Biochemist: This site mixes greasy side chains, charged groups and strand backbone available for hydrogen bonding. A binder has to cover the first while compensating the others for any water it displaces. How does a 94-residue minibinder manage that? The target is an unclassified Brachyspira protein, or possibly one domain of it.

The target sequence is: MLNFFKKKNKYVYVNNKLFFDKKAFEAIYLMPQYNPTKKTKLIIQLNNINIPILFDTRNEAKEEMNRIIKEIES

The starting binder is: SLRSVTIALLDDFYQQRLLLRLGPGDRARVTVEVSTSEPEVLILVNVFDRNGRRLAAFRETLPVRDGRASRTVEFRGPAEDVRVNIEVETPPPS

The predicted pose of the binder on its target:
């Protein structure tokens, strides 16, 4: 029973589009866009691969970044 | 091992934060790339542990060429997730 709870805390889910093992986490940051018509990228670095996640606004990307940081730190 | 990240900053108020995981004995290499119309920029990088204690600080004025400047900083930290704050300013007029 406890192992299932630990296994559930092992992963982070992002916008229903990505999940990753916390052990694979390396870095998370925003990549602001020069052109304001372009979507904001949230970058998650996993096992030396940069995974971009696109958001319509910088605030949405920042909110998701903060949520993911909380899950990584829990 | 080596943790490397590249951070892009733009003209319109440049502050970036990242969370970076360090393992035992890891070095971090953070590259800051700035796109701006200014002729030079001041780059500040501050690294904090999970308790908010400062582990490293970098402050450097860079010339801007073809609208771009770049600088890599390198640091070590504890085996934990560290927070990196990056700011870009124009230097004050002399």
């Amino acid at each position: 029973m406890l192992n299932f709870f630990k296994k559930k805390n092992k992963y982070v889910y992002v916008n229903n589009k990505l999940f990753f093992d916390k052990k694979a986490f390396e870095a998370i940051y925003l990549m602001p866009q020069y052109n304001p018509t372009k979507k904001t990228k949230l970058i998650i670095q996993l096992n030396n691969i940069n995974i971009p996640i696109l958001f319509d606004t910088r605030n949405e990307a920042k909110e998701e970044m903060n949520r993911i940081i909380k899950e990584i730190e829990s | 091992s080596l943790r490397s990240v590249t951070i892009a900053l733009l003209d319109d108020f440049y502050q970036q934060r990242l969370l970076l995981r360090l393992g035992p004995g890891d070095r971090a290499r953070v590259t800051v790339e700035v796109s701006t119309s200014e002729p030079e920029v001041l780059i500040l990088v501050n690294v904090f542990d999970r308790n908010g204690r400062r582990l490293a600080a970098f402050r450097e004025t860079l010339p801007v060429r073809d609208g771009r400047a770049s600088r890599t900083v390198e640091f070590r930290g504890p085996a934990e997730d560290v927070r990196v704050n990056i700011e870009v300013e124009t230097p004050p007029p002399s």

Structural biologist: Every structure and binding effect here is inferred by computation, not observed. The binder's second strand pairs with the target's backbone at E26 and I28, its first strand lies against target Y29, and the loop between them reaches target P32, Y34 and R58. Each variant is compared with the parent, meaning the best design up to that point.

Biochemist: Is binding lost or gained with Q16W?

Structural biologist: Predicted binding declines, so the parent stays. Q16, in the binder's second strand, rests against target L30 and hydrogen-bonds to its backbone. With tryptophan there is no reliable bound arrangement. The large ring probably cannot reproduce the amide's fit.

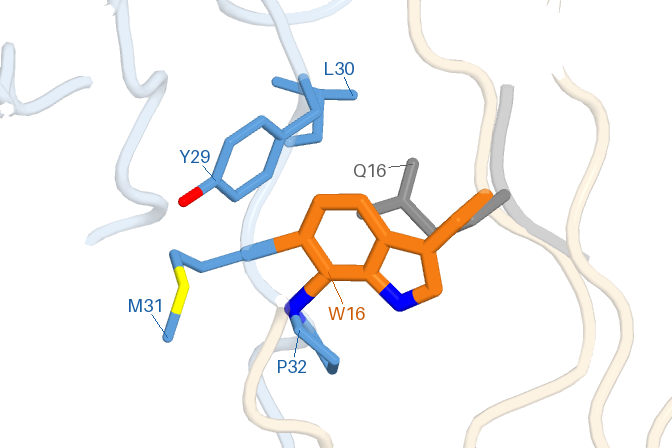
Q16W beside target Y29, L30, M31 and P32, with the old side chain gray, the new one orange and target residues blue. Dashes in these pictures mark polar contacts in a single prediction; the text goes by what most predictions agree on, which may be fewer bonds.

Biochemist: In your opinion, does R3Y push affinity up or down?

Structural biologist: Down, by the prediction, and arginine stays. Binder R3, in the first strand, forms a salt bridge with target E26. Tyrosine has no positive charge to offer that carboxylate, which may be why the variant cannot be placed with confidence.

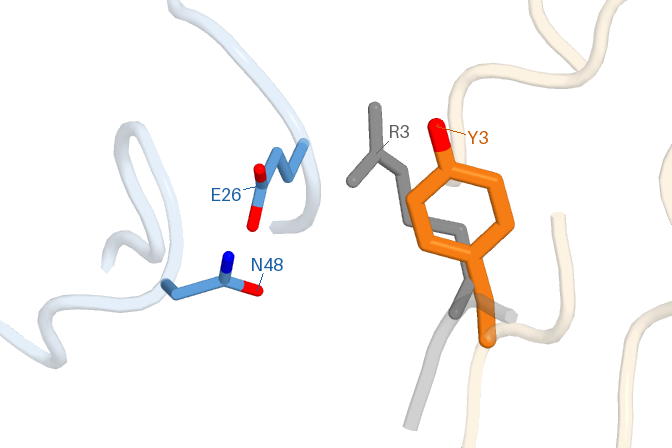
R3Y with target E26 and N48.

Biochemist: Say what F13W does to the interaction.

Structural biologist: It tightens the modelled interaction, and this variant becomes the parent. In the binder's loop, F13 has no consistent contact with the target, whereas W13 lies against target L30, P32, T40 and R58. The larger indole seems to reach a surface that phenylalanine cannot cover.

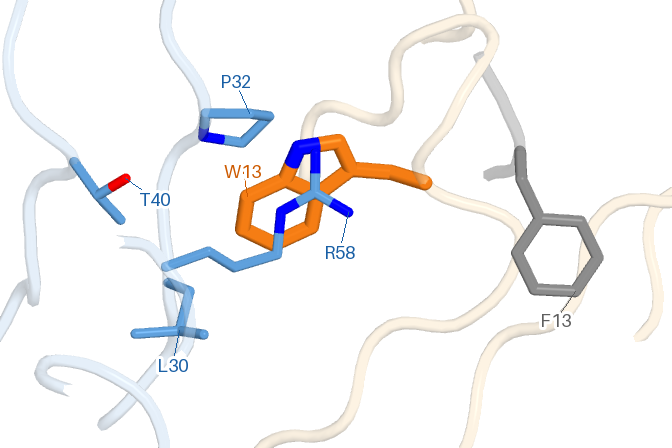
F13W with target L30, P32, T40 and R58.

Biochemist: Does the D12E variant hold onto the target as well as its parent?

Structural biologist: About as well, in the prediction, so the mutation is not adopted. Binder loop residue D12 has a salt bridge and a backbone hydrogen bond to target R58, while the longer E12 pairs with target K38. Binder Q15 picks up a backbone hydrogen bond to target R58, and binder W13 adds contact with target M31. Gains and losses may simply cancel.

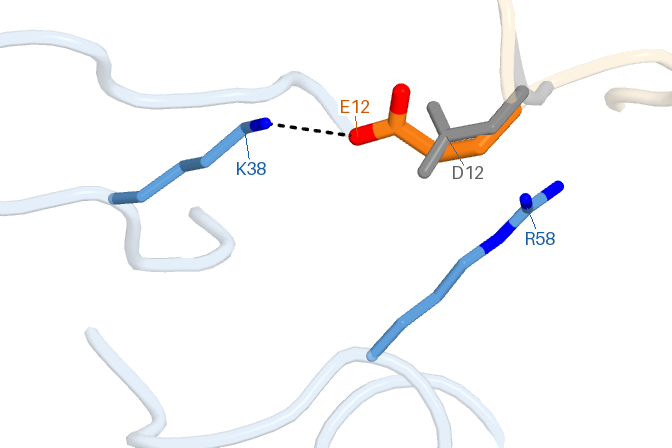
D12E with target K38 and R58.

Biochemist: Verdict on I7M?

Structural biologist: Predicted to be beneficial, and carried forward. At this first-strand position, isoleucine and methionine both lean on target Y29. Flexible, unbranched methionine might fit the ring better, but the contacts don't explain the gain, and binder D12 even loses its salt bridge with target R58.

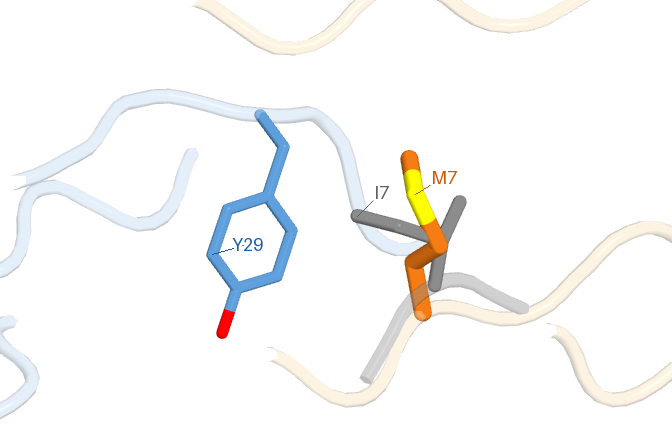
I7M with target Y29.

Biochemist: Is binding gained or lost with R21D?

Structural biologist: Computed binding falls sharply, and the parent is unchanged. Binder R21, in the second strand, hydrogen-bonds to the backbone of target K22, lies along target F25 and E26, and pairs backbone to backbone with that glutamate. The variant has no dependable placement. Aspartate is probably too short for the side-chain contacts, and would bring negative charge near target E26.

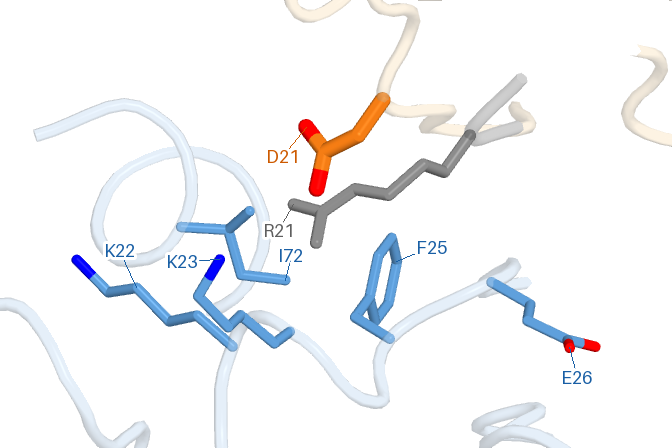
R21D with target K22, K23, F25, E26 and I72.

Biochemist: Which way do you expect L19K to move affinity?

Structural biologist: Far down, by the prediction, so leucine remains. Binder L19 nestles against target F25, I28 and I69, and its backbone pairs with that of I28. The lysine variant finds no convincing position on the target, presumably because burying a charge in this hydrophobic patch is costly.

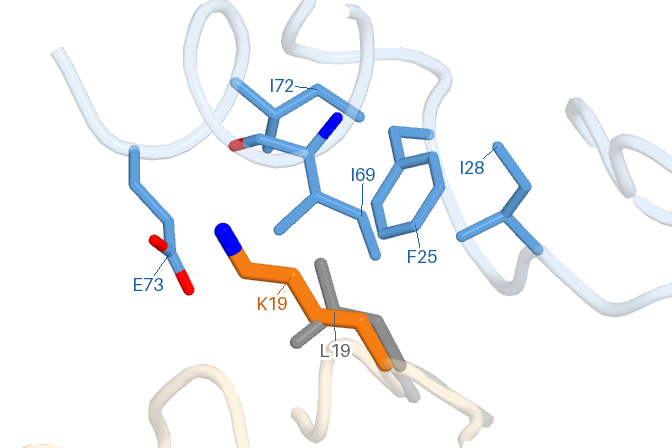
L19K laid onto the parent's pose, with target F25, I28, I69, I72 and E73.

Biochemist: Tell me what Q16N does to the interaction.

Structural biologist: It is predicted to tighten it, and joins the parent. Asparagine, one methylene shorter, keeps both the contact with target L30 and the hydrogen bond to its backbone. Binder W13 gains contact with target M31 and binder R17 with target M65, while binder A8 leaves target P32. The shorter amide may let its neighbours settle more closely.

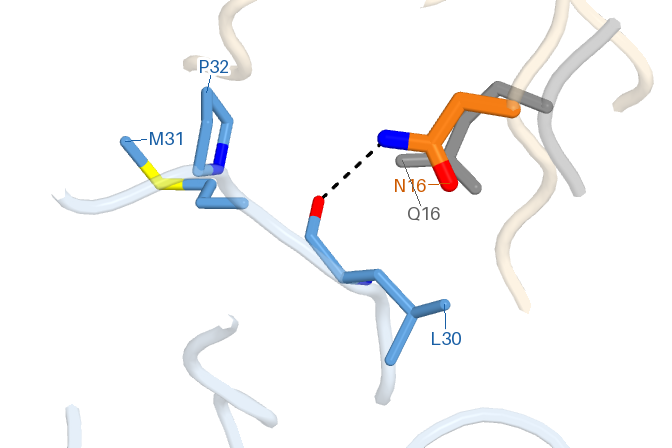
Q16N with target L30, M31 and P32.

Biochemist: Does the R17E variant hold on as well as before?

Structural biologist: Even better, as modelled, and it is the new parent. R17, in the binder's second strand, contacts target M65 and hydrogen-bonds to target N66. E17 only grazes the target, around I28 to L30, K62 and M65, while binder A8 returns to target P32. A negative charge may be more welcome near target K62, though the direct contacts don't account for the improvement.

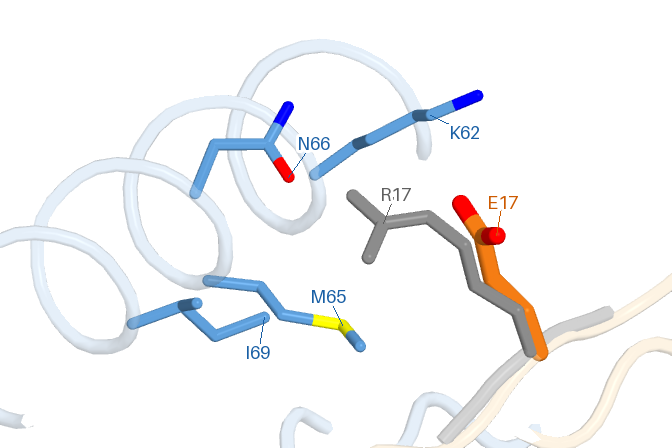
R17E with target K62, M65, N66 and I69.

Biochemist: Your verdict on E17V?

Structural biologist: Strongly detrimental in the prediction, so glutamate stays. Valine skims much the same target residues, apart from K62. Binder N16 rests more firmly on target L30, and binder A8 loses target P32. Removing an attraction to target K62 would fit glutamate beating both arginine and valine, but such small contact changes hardly explain so large a drop.

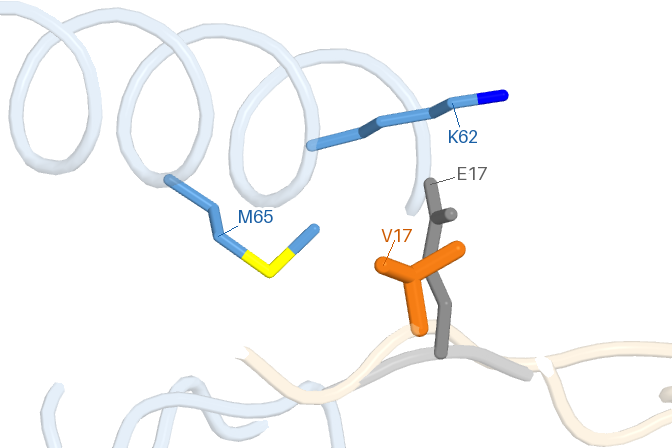
E17V with target K62 and M65.

Biochemist: Is binding lost, kept or gained with W13L?

Structural biologist: Predicted binding drops a long way, and tryptophan is retained. Binder W13 spans target L30, M31, P32, T40 and R58, of which leucine keeps only P32 and R58. Binder D12 regains its bonds to target R58, but binder Q15 loses its own, and binder A8 slips off target P32. Like phenylalanine, leucine appears too small for this surface.

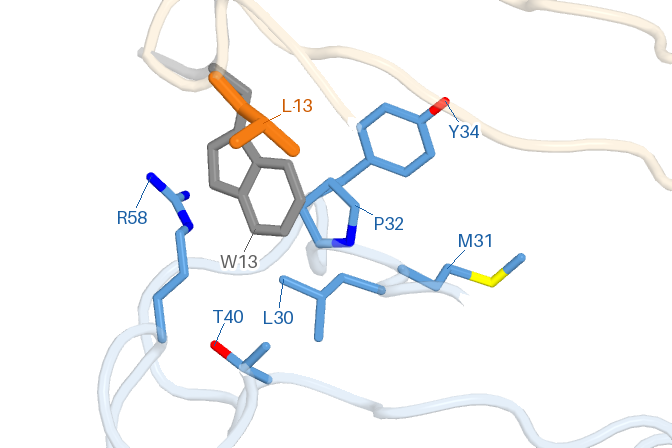
W13L with target L30, M31, P32, Y34, T40 and R58.

Biochemist: I'd like your view on whether N16V raises or lowers affinity.

Structural biologist: It lowers the expected affinity and is set aside. Binder N16 hydrogen-bonds to the backbone of target L30, which valine's side chain cannot do, and V16 merely brushes target R58. Binder A8 also loses target P32, and binder D81 comes near the like-charged target E73. Taken with Q16W, this suggests that the position needs its amide.

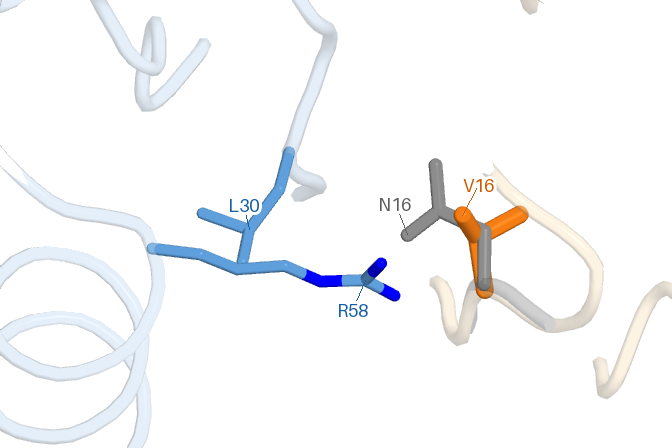
N16V with target L30 and R58.

Biochemist: What does S4Y do to the interaction?

Structural biologist: It loosens the computed interaction, so serine stays. S4, in the binder's first strand, scarcely meets target Q45, whereas Y4 makes a backbone hydrogen bond to it. Binder T6 gains another to target Y29, while binder A8 loses target P32. The strand may shift unfavorably, but the contacts leave the cause unclear.

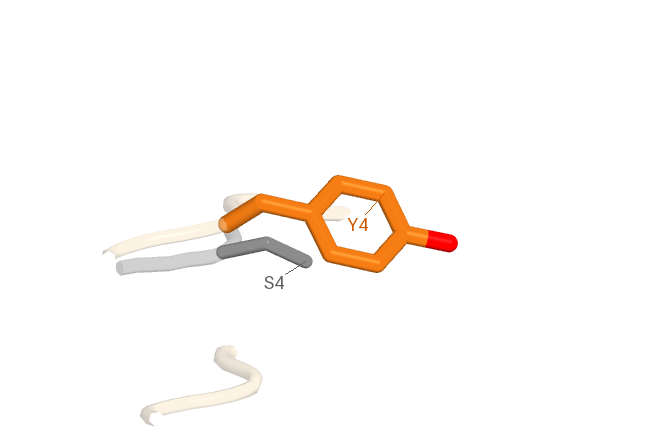
S4Y, with no target residue close enough to be drawn.

Biochemist: Does the D12A variant grip the target as well as the parent?

Structural biologist: No, it is predicted to hold on far less well, and is dropped. In the current parent, D12 forms a salt bridge with target K38, and alanine makes no lasting contact. Binder L10 loses target Y34, and binder W13 loses target L30 and M31. New contacts from binder S4, D11 and Y14 to target Q45, Y34 and P32, respectively, apparently don't compensate. The aspartate may help position the whole loop.

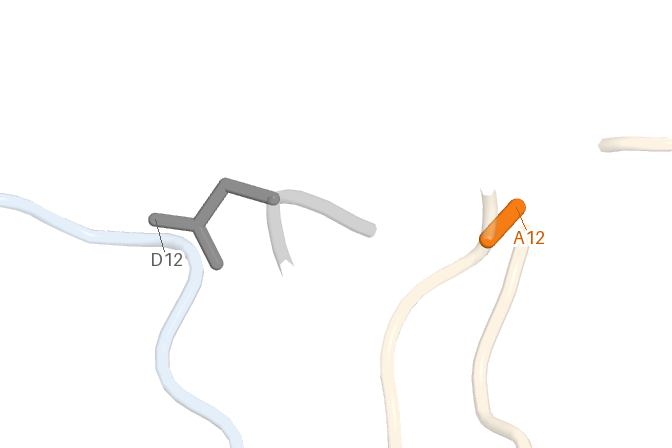
D12A, with the parent laid onto the variant's pose and no target residue close enough to be drawn.

Biochemist: And the verdict on Q15W?

Structural biologist: Detrimental, as modelled, so glutamine remains. Both residues make a backbone hydrogen bond from the binder's second strand to target R58, and tryptophan also lies against that arginine. Binder E17 gains a salt bridge with target K62, while binder A8 parts from target P32. These mostly favorable-looking changes don't explain the decline.

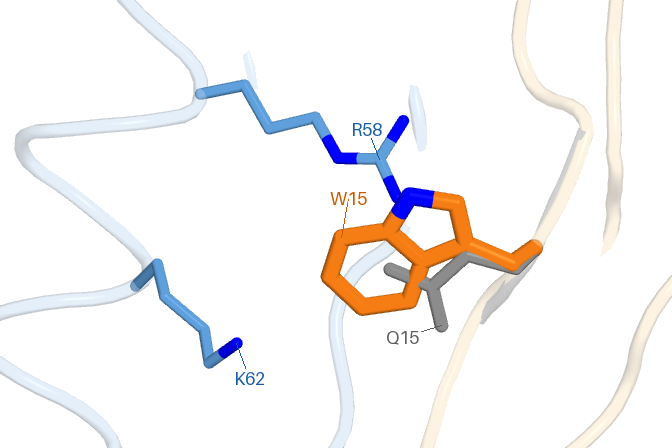
Q15W with target R58 and K62.

Biochemist: Is binding gained or lost with D12E in the present parent?

Structural biologist: Predicted binding declines, and aspartate is kept. Either acid forms a salt bridge with target K38, so the contacts offer no clear reason. The same mutation is roughly neutral in the earlier parent, which suggests that tolerance for the extra methylene depends on the rest of the binder.

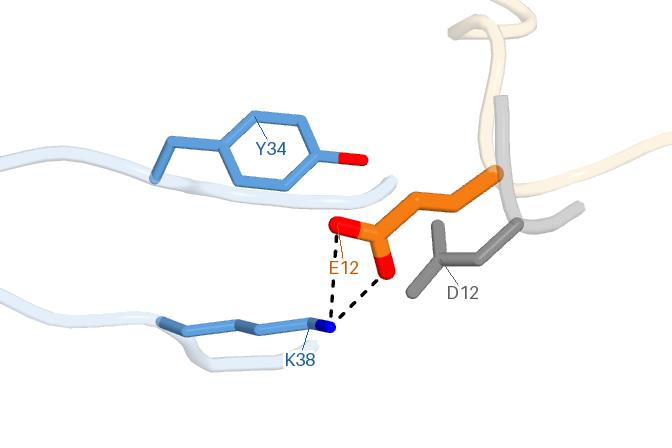
D12E with target Y34 and K38.

Biochemist: Which design comes out best overall?

Structural biologist: The one carrying I7M, F13W, Q16N and R17E. Its predicted binding is far better than that of the starting binder, and its interface is modelled with confidence.

Its sequence is: SLRSVTMALLDDWYQNELLLRLGPGDRARVTVEVSTSEPEVLILVNVFDRNGRRLAAFRETLPVRDGRASRTVEFRGPAEDVRVNIEVETPPPS

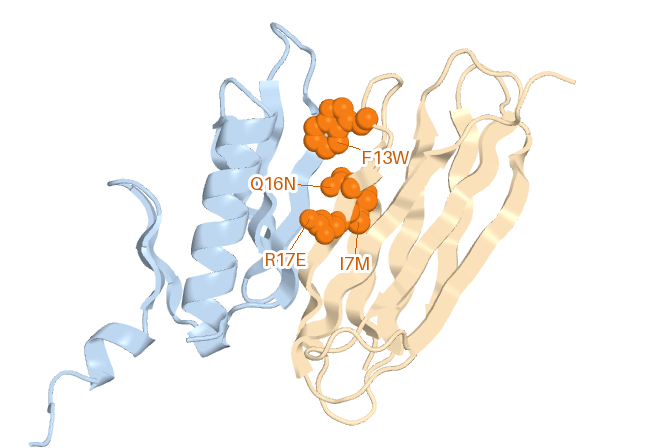
The whole final complex, with the target pale blue, the binder pale orange and the side chains that differ from the start as orange spheres.

Biochemist: So what does this target want from a binder?

Structural biologist: The predictions favor a strand paired with the target's backbone at E26 and I28. Along it, the binder does best with hydrophobic L19 against target F25 and I69, long, positive R21 by target E26, and a short amide at 16 for the backbone of target L30. Glutamate is preferred at binder position 17, perhaps because target K62 is close.

In the binder's loop, they favor the broad ring of W13 across target L30 to P32, T40 and R58, with aspartate at 12 facing target K38. In the first strand, they favor methionine at 7 on target Y29 and a positive R3 for target E26. Binder V5 and L18 also cover target Y29, and binder R83 pairs with target E73, though no variant tests these.

The predictions argue against charge at binder position 19, an acid at 21, a smaller side chain at 13, and giving up the acids at 12 and 17 or the amide at 16. They also disfavor large aromatic rings at 4 and 15, even though these bring new contacts.